# Substitutions in a minibinder against GlcNAc-PI de-N-acetylase

The target was a bacterial GlcNAc-PI de-N-acetylase, or possibly one domain of it. Its site combined a partly hydrophobic helical surface with neighbouring histidine-bearing loops.

Target sequence: MTLLYIFPHPDDECFGPAPAMARQVREGHDVHLLTLTKGGATKQRHRLDLSVEEMGEVRESELAAAADELGVQLTVLDYPDSGLVDMDPRDLENIIERKITAVKPDVVVTYAVHGNSVHPDHLTTHAVVKRAYCQTHDDLAARGPKRLALFTLVQGEMEGAESHLHGSPPEAIGARVTFEPEDMEAAQRAIACYETYAEVVAEHRPLALVEDGVAFVLFNETHETVLDTITDHFESRG

Starting binder, 81 residues: YEMLKERYEIMKKVYNLYEPLSSDKIKEKYEEMVEAFEKYEADKENKKYKKKYVRAYDELMVMHMDAFNLEYFFLWVLRNV

In silico complex, binder last:
């Protein structure tokens, strides 16, 4: 199958779903990552004395290395970091619809409605991806994407997470994608590529939050049990 | 303060509009937000009260986005208010 992960910033994939992405690549799926910005507005740029543009070039290089470690196909765009909320959302919807039409994913993945952090770029990405998914699902019929999977942290399973982070209720979880030790090892190699974030990674240990599986809300789906993958069970309608 | 108060007043209007369709969880979070804002307004220098209000507001915003598809409206609020 083909999966398309869509996130606003470099490292979003590694601060959560990377072990699931590594499993999907290992199982022979085509995994694509669309990153909307180069992430140059990060506070870490001040420690390195870099402009937003210079930091964006560094983070783009780190993201490319991380994508190689995961075995995913990467597209990086150059929309303004911390500025997605200021754009006409129709421009973002159109770009995402075109990417969906070109890649023809079976599964689209982005952040849940809260974006985990309520960061405006995360909220914007959720909103525009969901709109583009709905449009292409209907317009392309049998050739359209069949699932929108929304990566989320889970309420009550966030020990050690930063206090500002949000999660989804356990009853909202439609899938929890487990993985093998080699999938986590690939994710750990990928997150290590973000050298400019080494202190953040060491302090917050984002992969520890998903070591028991990567949780997803499944948009407009109902299943009797929580699925163990997002690449199967498409026939359920609830 | 002025931004947070304006967002608070907008949220109250949204809540009142959608209240007949709102779950008990949304109604409970709304009352939590109102109480937190009143404490913050009574002691604006208290960073703990400010944080508690902002957390409650954000949770209520997310609940409305999820239940009523109000993402684009609240993104407009974030951009313009």
């Amino acid at each position: 199958m083909t999966l398309l992960y869509i996130f606003p910033h470099p490292d979003d994939e590694c601060f959560g779903p990377a072990p699931a992405m590594a499993r999907q690549v290992r199982e022979g799926h085509d995994v694509h990552l669309l990153t909307l910005t180069k992430g140059g507005a990060t506070k870490q740029r001040h420690r390195l004395d870099l402009s937003v543009e210079e930091m964006g070039e560094v983070r783009e290089s780190e993201l490319a290395a991380a994508a190689d470690e995961l075995g995913v196909q990467l597209t990086v765009l150059d929309y303004p970091d911390s500025g997605l909320v200021d754009m006409d959302p129709r421009d973002l919807e159109n770009i995402i619809e075109r990417k969906i039409t070109a890649v023809k994913p079976d599964v689209v993945v982005t952040y849940a409605v809260h974006g985990n952090s309520v960061h405006p770029d995360h909220l914007t990405t959720h909103a525009v991806v969901k709109r583009a998914y709905c449009q292409t699902h209907d317009d392309l019929a049998a050739r359209g994407p069949k699932r929108l999977a929304l990566f989320t942290l889970v309420q009550g399973e966030m020990e050690g997470a930063e206090s500002h982070l949000h999660g989804s209720p356990p009853e909202a979880i439609g899938a929890r994608v487990t993985f093998e030790p080699e999938d986590m090892e690939a994710a750990q190699r990928a997150i290590a590529c973000y050298e400019t974030y080494a202190e953040v990674v060491a302090e917050h240990r984002p992969l520890a939050l998903v070591e028991d599986g990567v949780a997803f809300v499944l948009f407009n789906e109902t299943h009797e049990t929580v699925l163990d993958t997002i690449t199967d069970h498409f026939e359920s309608r609830g | 303060y002025e931004m947070l108060k304006e967002r608070y007043e907008i949220m109250k209007k949204v809540y009142n509009l959608y209240e007949p369709l709102s779950s008990d969880k949304i109604k409970e979070k709304y009352e939590e937000m109102v109480e937190a804002f009143e404490k913050y307004e009574a002691d604006k220098e208290n960073k703990k009260y400010k944080k508690k209000y902002v957390r409650a507001y954000d949770e209520l915003m997310v609940m409305h986005m999820d239940a009523f598809n109000l993402e684009y409206f609240f993104l407009w609020v974030l951009r313009n208010v």

The site's helices included target Val85, Glu93, Leu123, Ala127 and Lys130, and its loops included Val113, His114 and Ser163 through His166. Below, residues numbered up to 81 belong to the binder, and all higher numbers to the target.

Every structure and every effect on binding came from a prediction model, and none was measured. Each round altered the parent sequence, meaning the best design so far, and was compared with it.

## Round 1

Arg55 to Gln, Met61 to Trp and Arg79 to Val came together. Arg55 had hydrogen-bonded to the target backbone at Ser163 and Leu165, Met61 had grazed Leu123, and Arg79 had rested on Val85 and Asp86. With these substitutions, the binder was predicted to grip the target far worse. No reliable pose emerged, so the loss could not be traced to any one change.

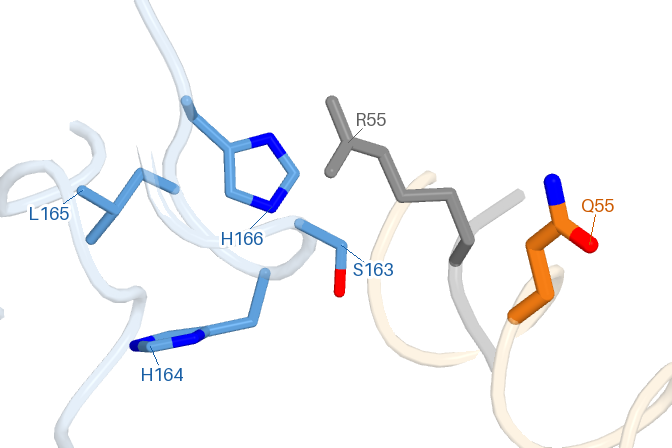
Arg55 to Gln beside target Ser163 through His166, with the old side chain gray, the new one orange and target residues blue. Throughout, dashed lines are the polar contacts of just the one model drawn; some don't hold up in repeat predictions, and the text doesn't count them.

## Round 2

Glu59 to Phe accompanied Glu71 to Ser. Glu59 had brushed target His166, while Glu71 had lain against Ala127 and formed a salt bridge with Lys130. Once both were introduced, the design became a much weaker binder in the prediction. It could not be placed with confidence. Losing the bridge may have contributed, but neither substitution was isolated.

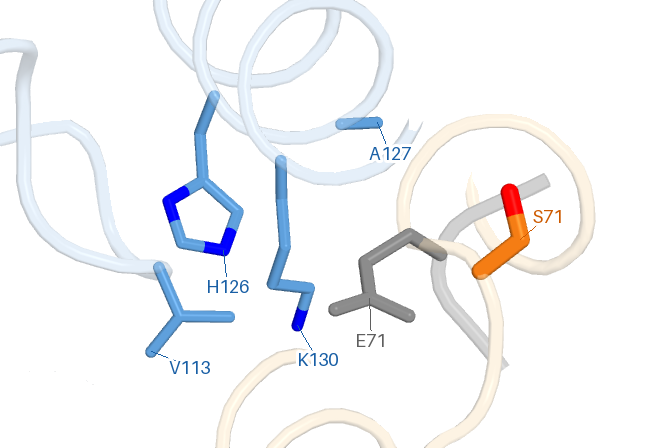
Glu71 to Ser, laid onto the parent's pose, near target Val113, His126, Ala127 and Lys130.

## Round 3

Met65 to Arg changed a residue that had packed against target Val113. In predicted binding, the advantage went to the parent sequence by a wide margin. The variant had no dependable pose, probably because a charged group was poorly suited to methionine's nonpolar contact.

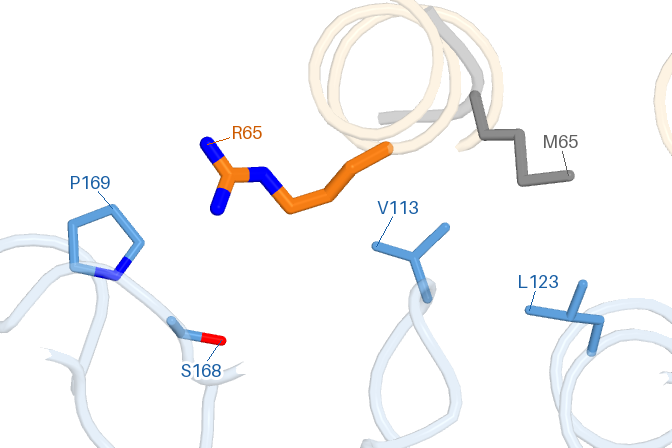
Met65 to Arg near target Val113, Leu123, Ser168 and Pro169.

## Round 4

Tyr72 to Lys replaced a ring that had contacted target Pro89, Glu93, Ala127 and Arg131, hydrogen-bonding to Glu93. The variant's modelled interaction lost strength against the parent sequence. Lys72 made a salt bridge with Glu93 but sat near the positive Arg131. Repulsion and lost ring packing likely outweighed the new pairing.

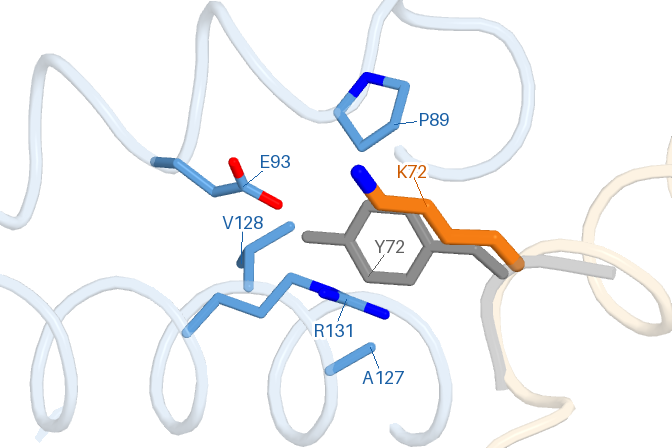
Tyr72 to Lys among target Pro89, Glu93, Ala127 and Arg131.

## Round 5

Arg55 to Tyr, Glu71 to Val and Arg79 to Glu altered the respective partners of the target's His166 loop, Lys130, and Val85 and Asp86. Judged against the parent sequence, they conferred essentially no change in predicted binding and were not kept.

Tyr55 lay against His164 and His166 and hydrogen-bonded to the Leu165 backbone. Val71 met Leu123 and Ala127, while Glu79 sat against the like-charged Asp86. Elsewhere, binder Glu59 and Met65 gained packing and Tyr72 lost some. The added contacts may have offset poorer electrostatics.

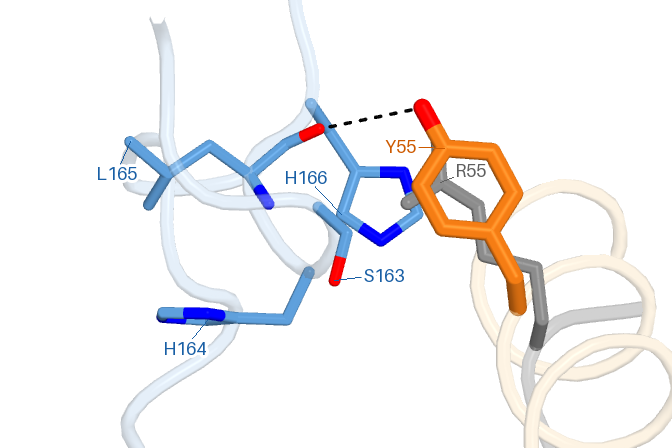
Arg55 to Tyr beside target Ser163 through His166.

## Round 6

Val62 to Ile enlarged a side chain that had rested on target His114. With this substitution, the binder was predicted to grip the target better. Ile62 kept His114 and also reached Val118 and His166, suggesting that its extra carbon filled space between the loops. The variant became the parent sequence.

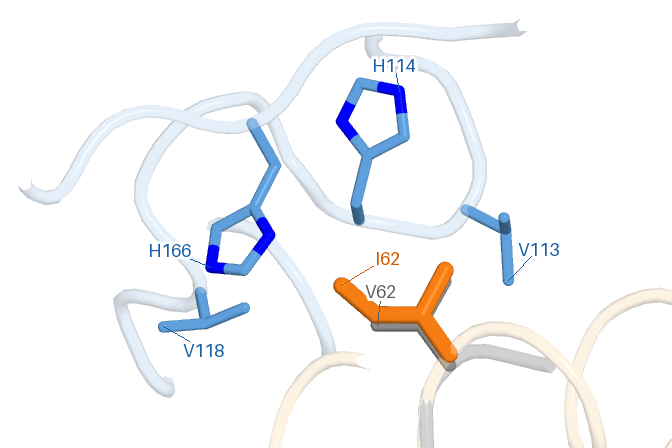
Val62 to Ile among target Val113, His114, Val118 and His166.

## Round 7

Glu71 to Phe was paired with Arg79 to Tyr. Glu71 had bridged to target Lys130 and touched Val113 and Ala127; Arg79 had contacted Val85 and Asp86, hydrogen-bonding to the Val85 backbone. Once both were introduced, the design became a far weaker predicted binder. No credible pose was found. The rings may have fitted poorly where flexible, charged side chains had been.

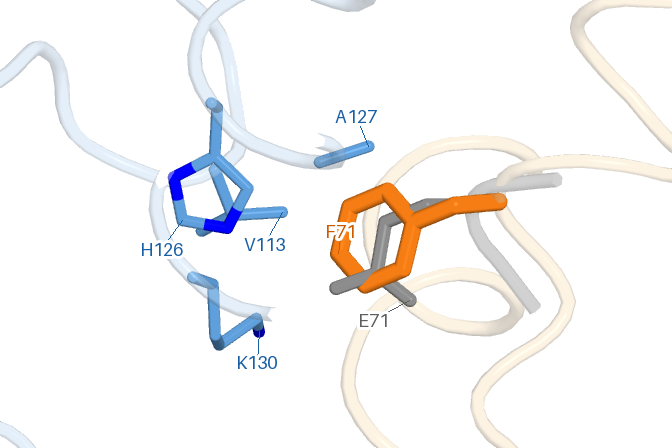
Glu71 to Phe near target Val113, His126, Ala127 and Lys130.

## Round 8

Asp66 to Val changed a third-helix residue that had leaned on target Val113. In computed binding, the parent sequence held the advantage. Val66 scarcely reached Val113, although binder Tyr72 gained a hydrogen bond to the Ala127 backbone. Greater hydrophobicity bought no packing here, and the position may have preferred aspartate's polarity.

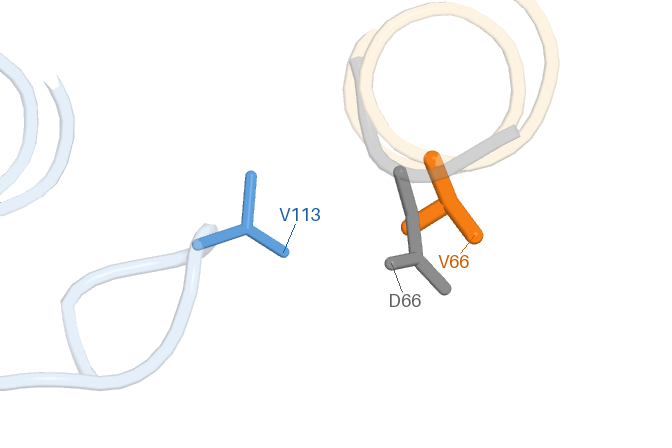
Asp66 to Val beside target Val113.

## Round 9

Glu59 to Leu, Met61 to Ile and Arg79 to Phe were combined. The first two residues had only skimmed target His166 and Leu123, whereas Arg79 had engaged Val85 and Asp86. The variant's predicted interaction lost much strength against the parent sequence. Its placement was too uncertain for contacts to explain why.

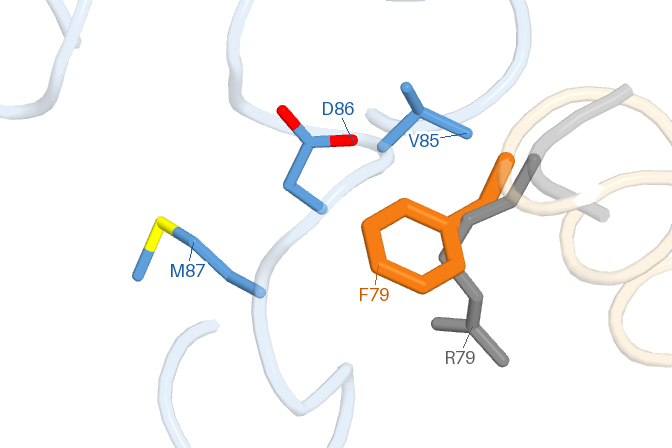
Arg79 to Phe near target Val85, Asp86 and Met87.

## Round 10

Glu35 to Lys reversed a charge on the second helix, at a position with no steady target contact. Judged against the parent sequence, it conferred no appreciable change in predicted binding. Lys35 also lacked a partner, which probably explained the tie, and it was not carried forward.

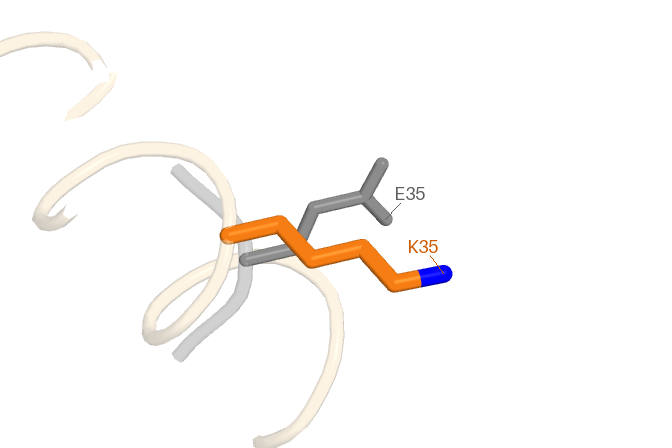
Glu35 to Lys, with no target residue close enough to draw.

## Round 11

Glu59 to His joined Arg79 to Tyr. Glu59 had grazed target His166, and Arg79 had hydrogen-bonded to the Val85 backbone. With this pair, the binder was expected to grip the target worse. His59 only brushed Gln155 and His166, while Tyr79 packed against Val85 and Asp86 without the hydrogen bond. Removing positive charge near Asp86 may have mattered, though either substitution could have been responsible.

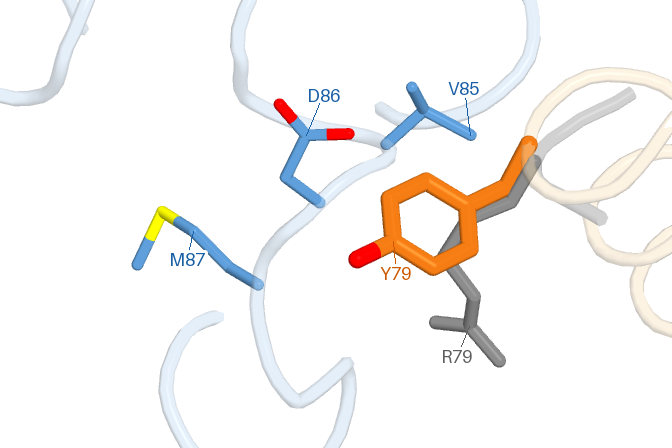
Arg79 to Tyr near target Val85, Asp86 and Met87.

## Round 12

Ile10 to Val and Asn16 to Lys changed first-helix residues that had made no lasting target contact. Once they were introduced, the design became a tighter binder in the prediction, and both were kept. Neither new residue engaged the target, but binder Leu78 gained packing on Pro120 while Asp66 eased away from Val113. An indirect shift was possible, although the contacts did not clearly explain the gain.

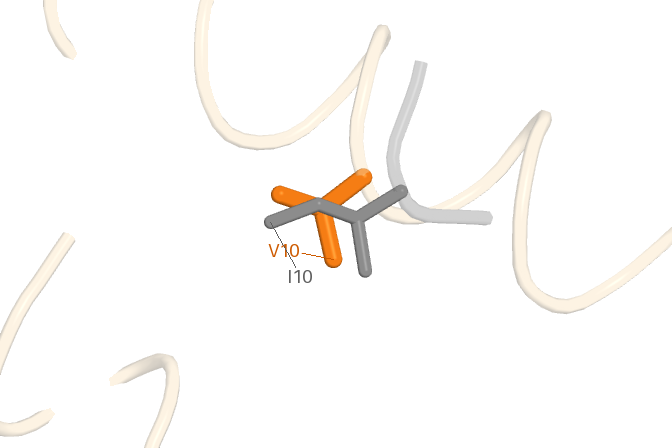
Ile10 to Val, with no target residue close enough to draw.

## Round 13

Glu59 to Ala, Asp66 to Gly and Arg79 to Leu removed three charges. The acids had lightly touched target His166 and Val113, and Arg79 had lain on Val85 and Asp86. In predicted binding, the parent sequence had a large advantage. The light contacts persisted, but Leu79 kept only Asp86. Binder Asp58 lost Val118 and Leu78 lost Pro120, though Tyr72 gained Val128. Glycine may have loosened the third helix, compounding the lost packing.

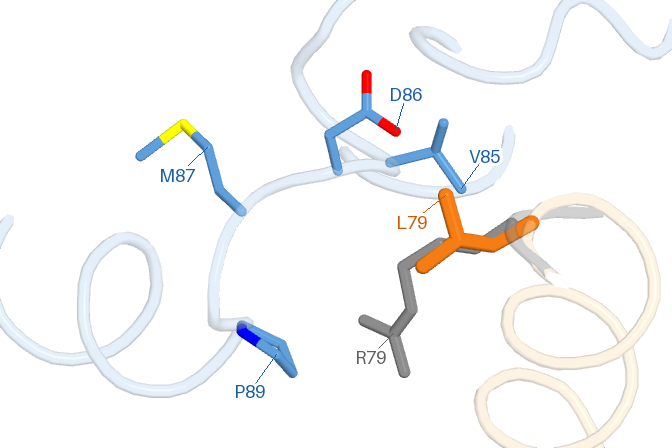
Arg79 to Leu near target Val85, Asp86, Met87 and Pro89.

## Round 14

Lys25 to His, Asp58 to Met and Leu78 to Met came together. Lys25 had formed a salt bridge with target Glu171, Asp58 had contacted Val118, and Leu78 had met Pro120. The variant's computed interaction lost strength against the parent sequence.

His25 had no steady partner, Met58 only skimmed Val118 and His166, and binder Ile62 lost Val118. These losses apparently outweighed Met78 reaching Leu123 as well as Pro120, along with added packing by Asp66 and Tyr72.

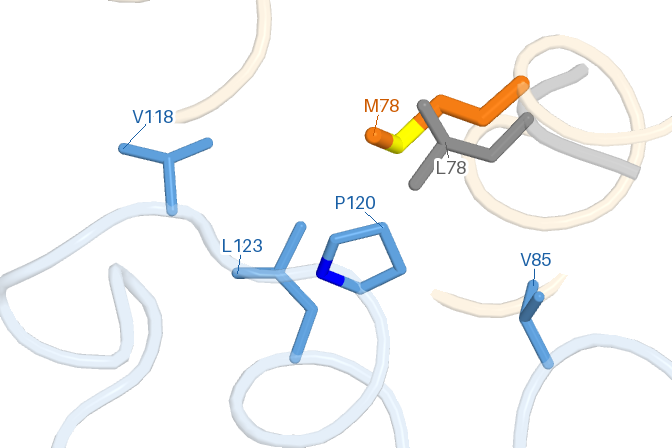
Leu78 to Met among target Val85, Val118, Pro120 and Leu123.

## Round 15

Glu71 to Leu, made alone, replaced the salt-bridge partner of target Lys130. Judged against the parent sequence, it conferred greatly diminished predicted binding. No trustworthy pose remained. The bridge probably mattered here, although valine had been tolerated in round 5, perhaps through its smaller size or the accompanying substitutions.

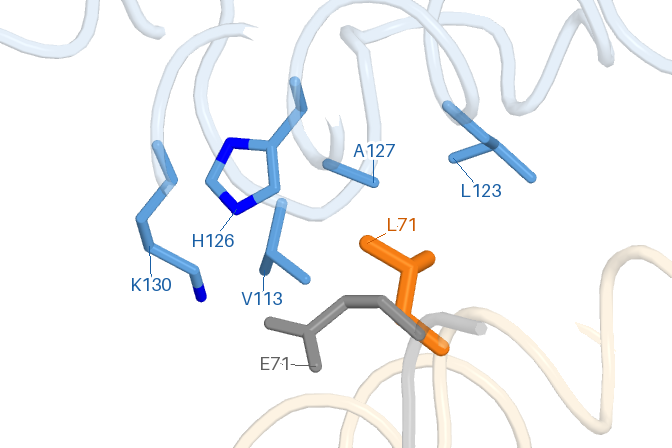
Glu71 to Leu near target Val113, Leu123, Ala127 and Lys130.

## Round 16

Leu4 to Asn, Glu59 to Asp and Asn69 to Gly were combined. Leu4 and Asn69 had sat in loops without steady target contacts, and Glu59 had barely reached target His166. With these substitutions, the binder was predicted to grip the target better, and all three were carried forward.

Asp59 hydrogen-bonded to His166, while Asn4 and Gly69 still lacked partners. The shorter acid plausibly placed its carboxylate better, but the loop changes could also have helped.

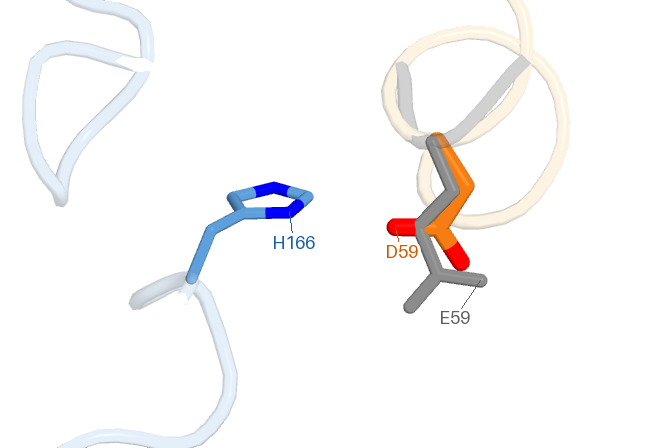
Glu59 to Asp beside target His166.

## Round 17

Arg55 to Asn, Asp66 to Met and Arg79 to Glu were made together. Arg55 had bonded to the target backbone at Ser163 and Leu165, and Arg79 at Val85, while Asp66 had grazed Val113. Once these were introduced, the design became a much weaker predicted binder. It had no convincing pose. Repulsion between Glu79 and Asp86 may have contributed, but round 5 had tolerated that pairing, so it was unlikely to be the whole cause.

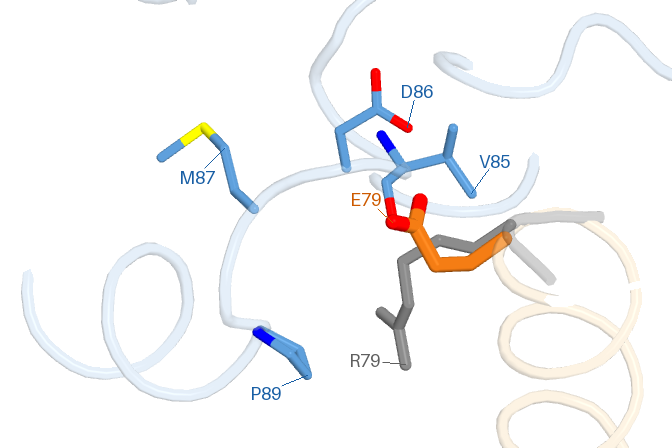
Arg79 to Glu near target Val85, Asp86, Met87 and Pro89.

## Round 18

Lys25 to Glu, Arg55 to Leu and Leu78 to Thr changed the respective partners of target Glu171, the His166 loop and Pro120. In modelled binding, the advantage lay heavily with the parent sequence. Glu25 made no steady contact, Leu55 rested on His164 without backbone hydrogen bonds, and Thr78 met Val85 instead of Pro120. The combined loss of interactions probably explained the drop.

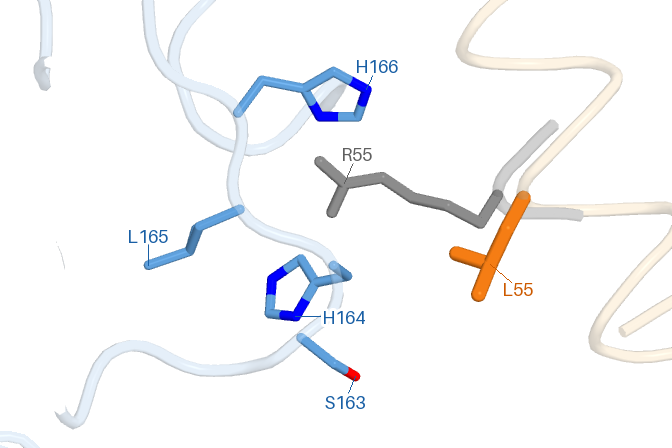
Arg55 to Leu beside target Ser163 through His166.

## The resulting design and the target's preferences

The best design came from round 16 and was predicted to bind far better than the start, with a confidently modelled interface. It carried Leu4 to Asn, Ile10 to Val, Asn16 to Lys, Glu59 to Asp, Val62 to Ile and Asn69 to Gly.

Final sequence: YEMNKERYEVMKKVYKLYEPLSSDKIKEKYEEMVEAFEKYEADKENKKYKKKYVRAYDDLMIMHMDAFGLEYFFLWVLRNV

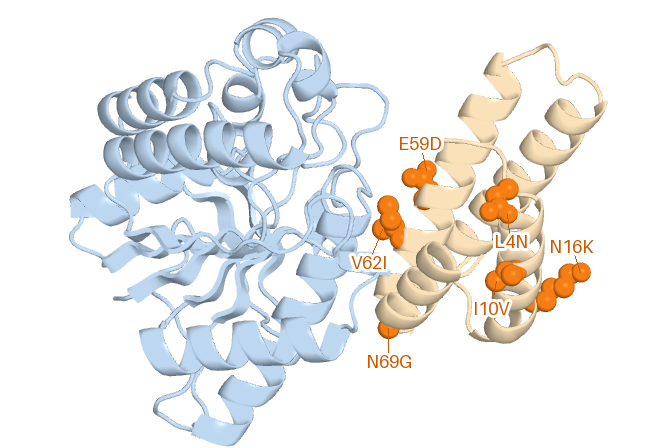
The whole final complex, with the target pale blue, the binder pale orange and side chains that differ from the start as orange spheres.

Against the target's loops, the predictions favored nonpolar side chains at binder positions 62 and 65: isoleucine among His114, Val118 and His166, and methionine on Val113. Against its helices, they favored an acid at 71 for Lys130 and a tyrosine at 72 that could both pack and hydrogen-bond to Glu93. Single substitutions supported each of these choices.

Other preferences rested on grouped substitutions and were less certain. They included a positive residue at 25 for Glu171, aspartates at 58 and 59 beside Val118 and His166, leucine at 78 on Pro120, and long hydrogen-bond donors at 55 and 79 to reach the target backbone. Binder Leu75 covered Val85, Leu123 and Thr124 but was never varied.

The predictions argued against positive charge at 65 or 72, valine at 66 and leucine at 71. They also disfavored replacing several polar contacts at once, which at best produced a tie.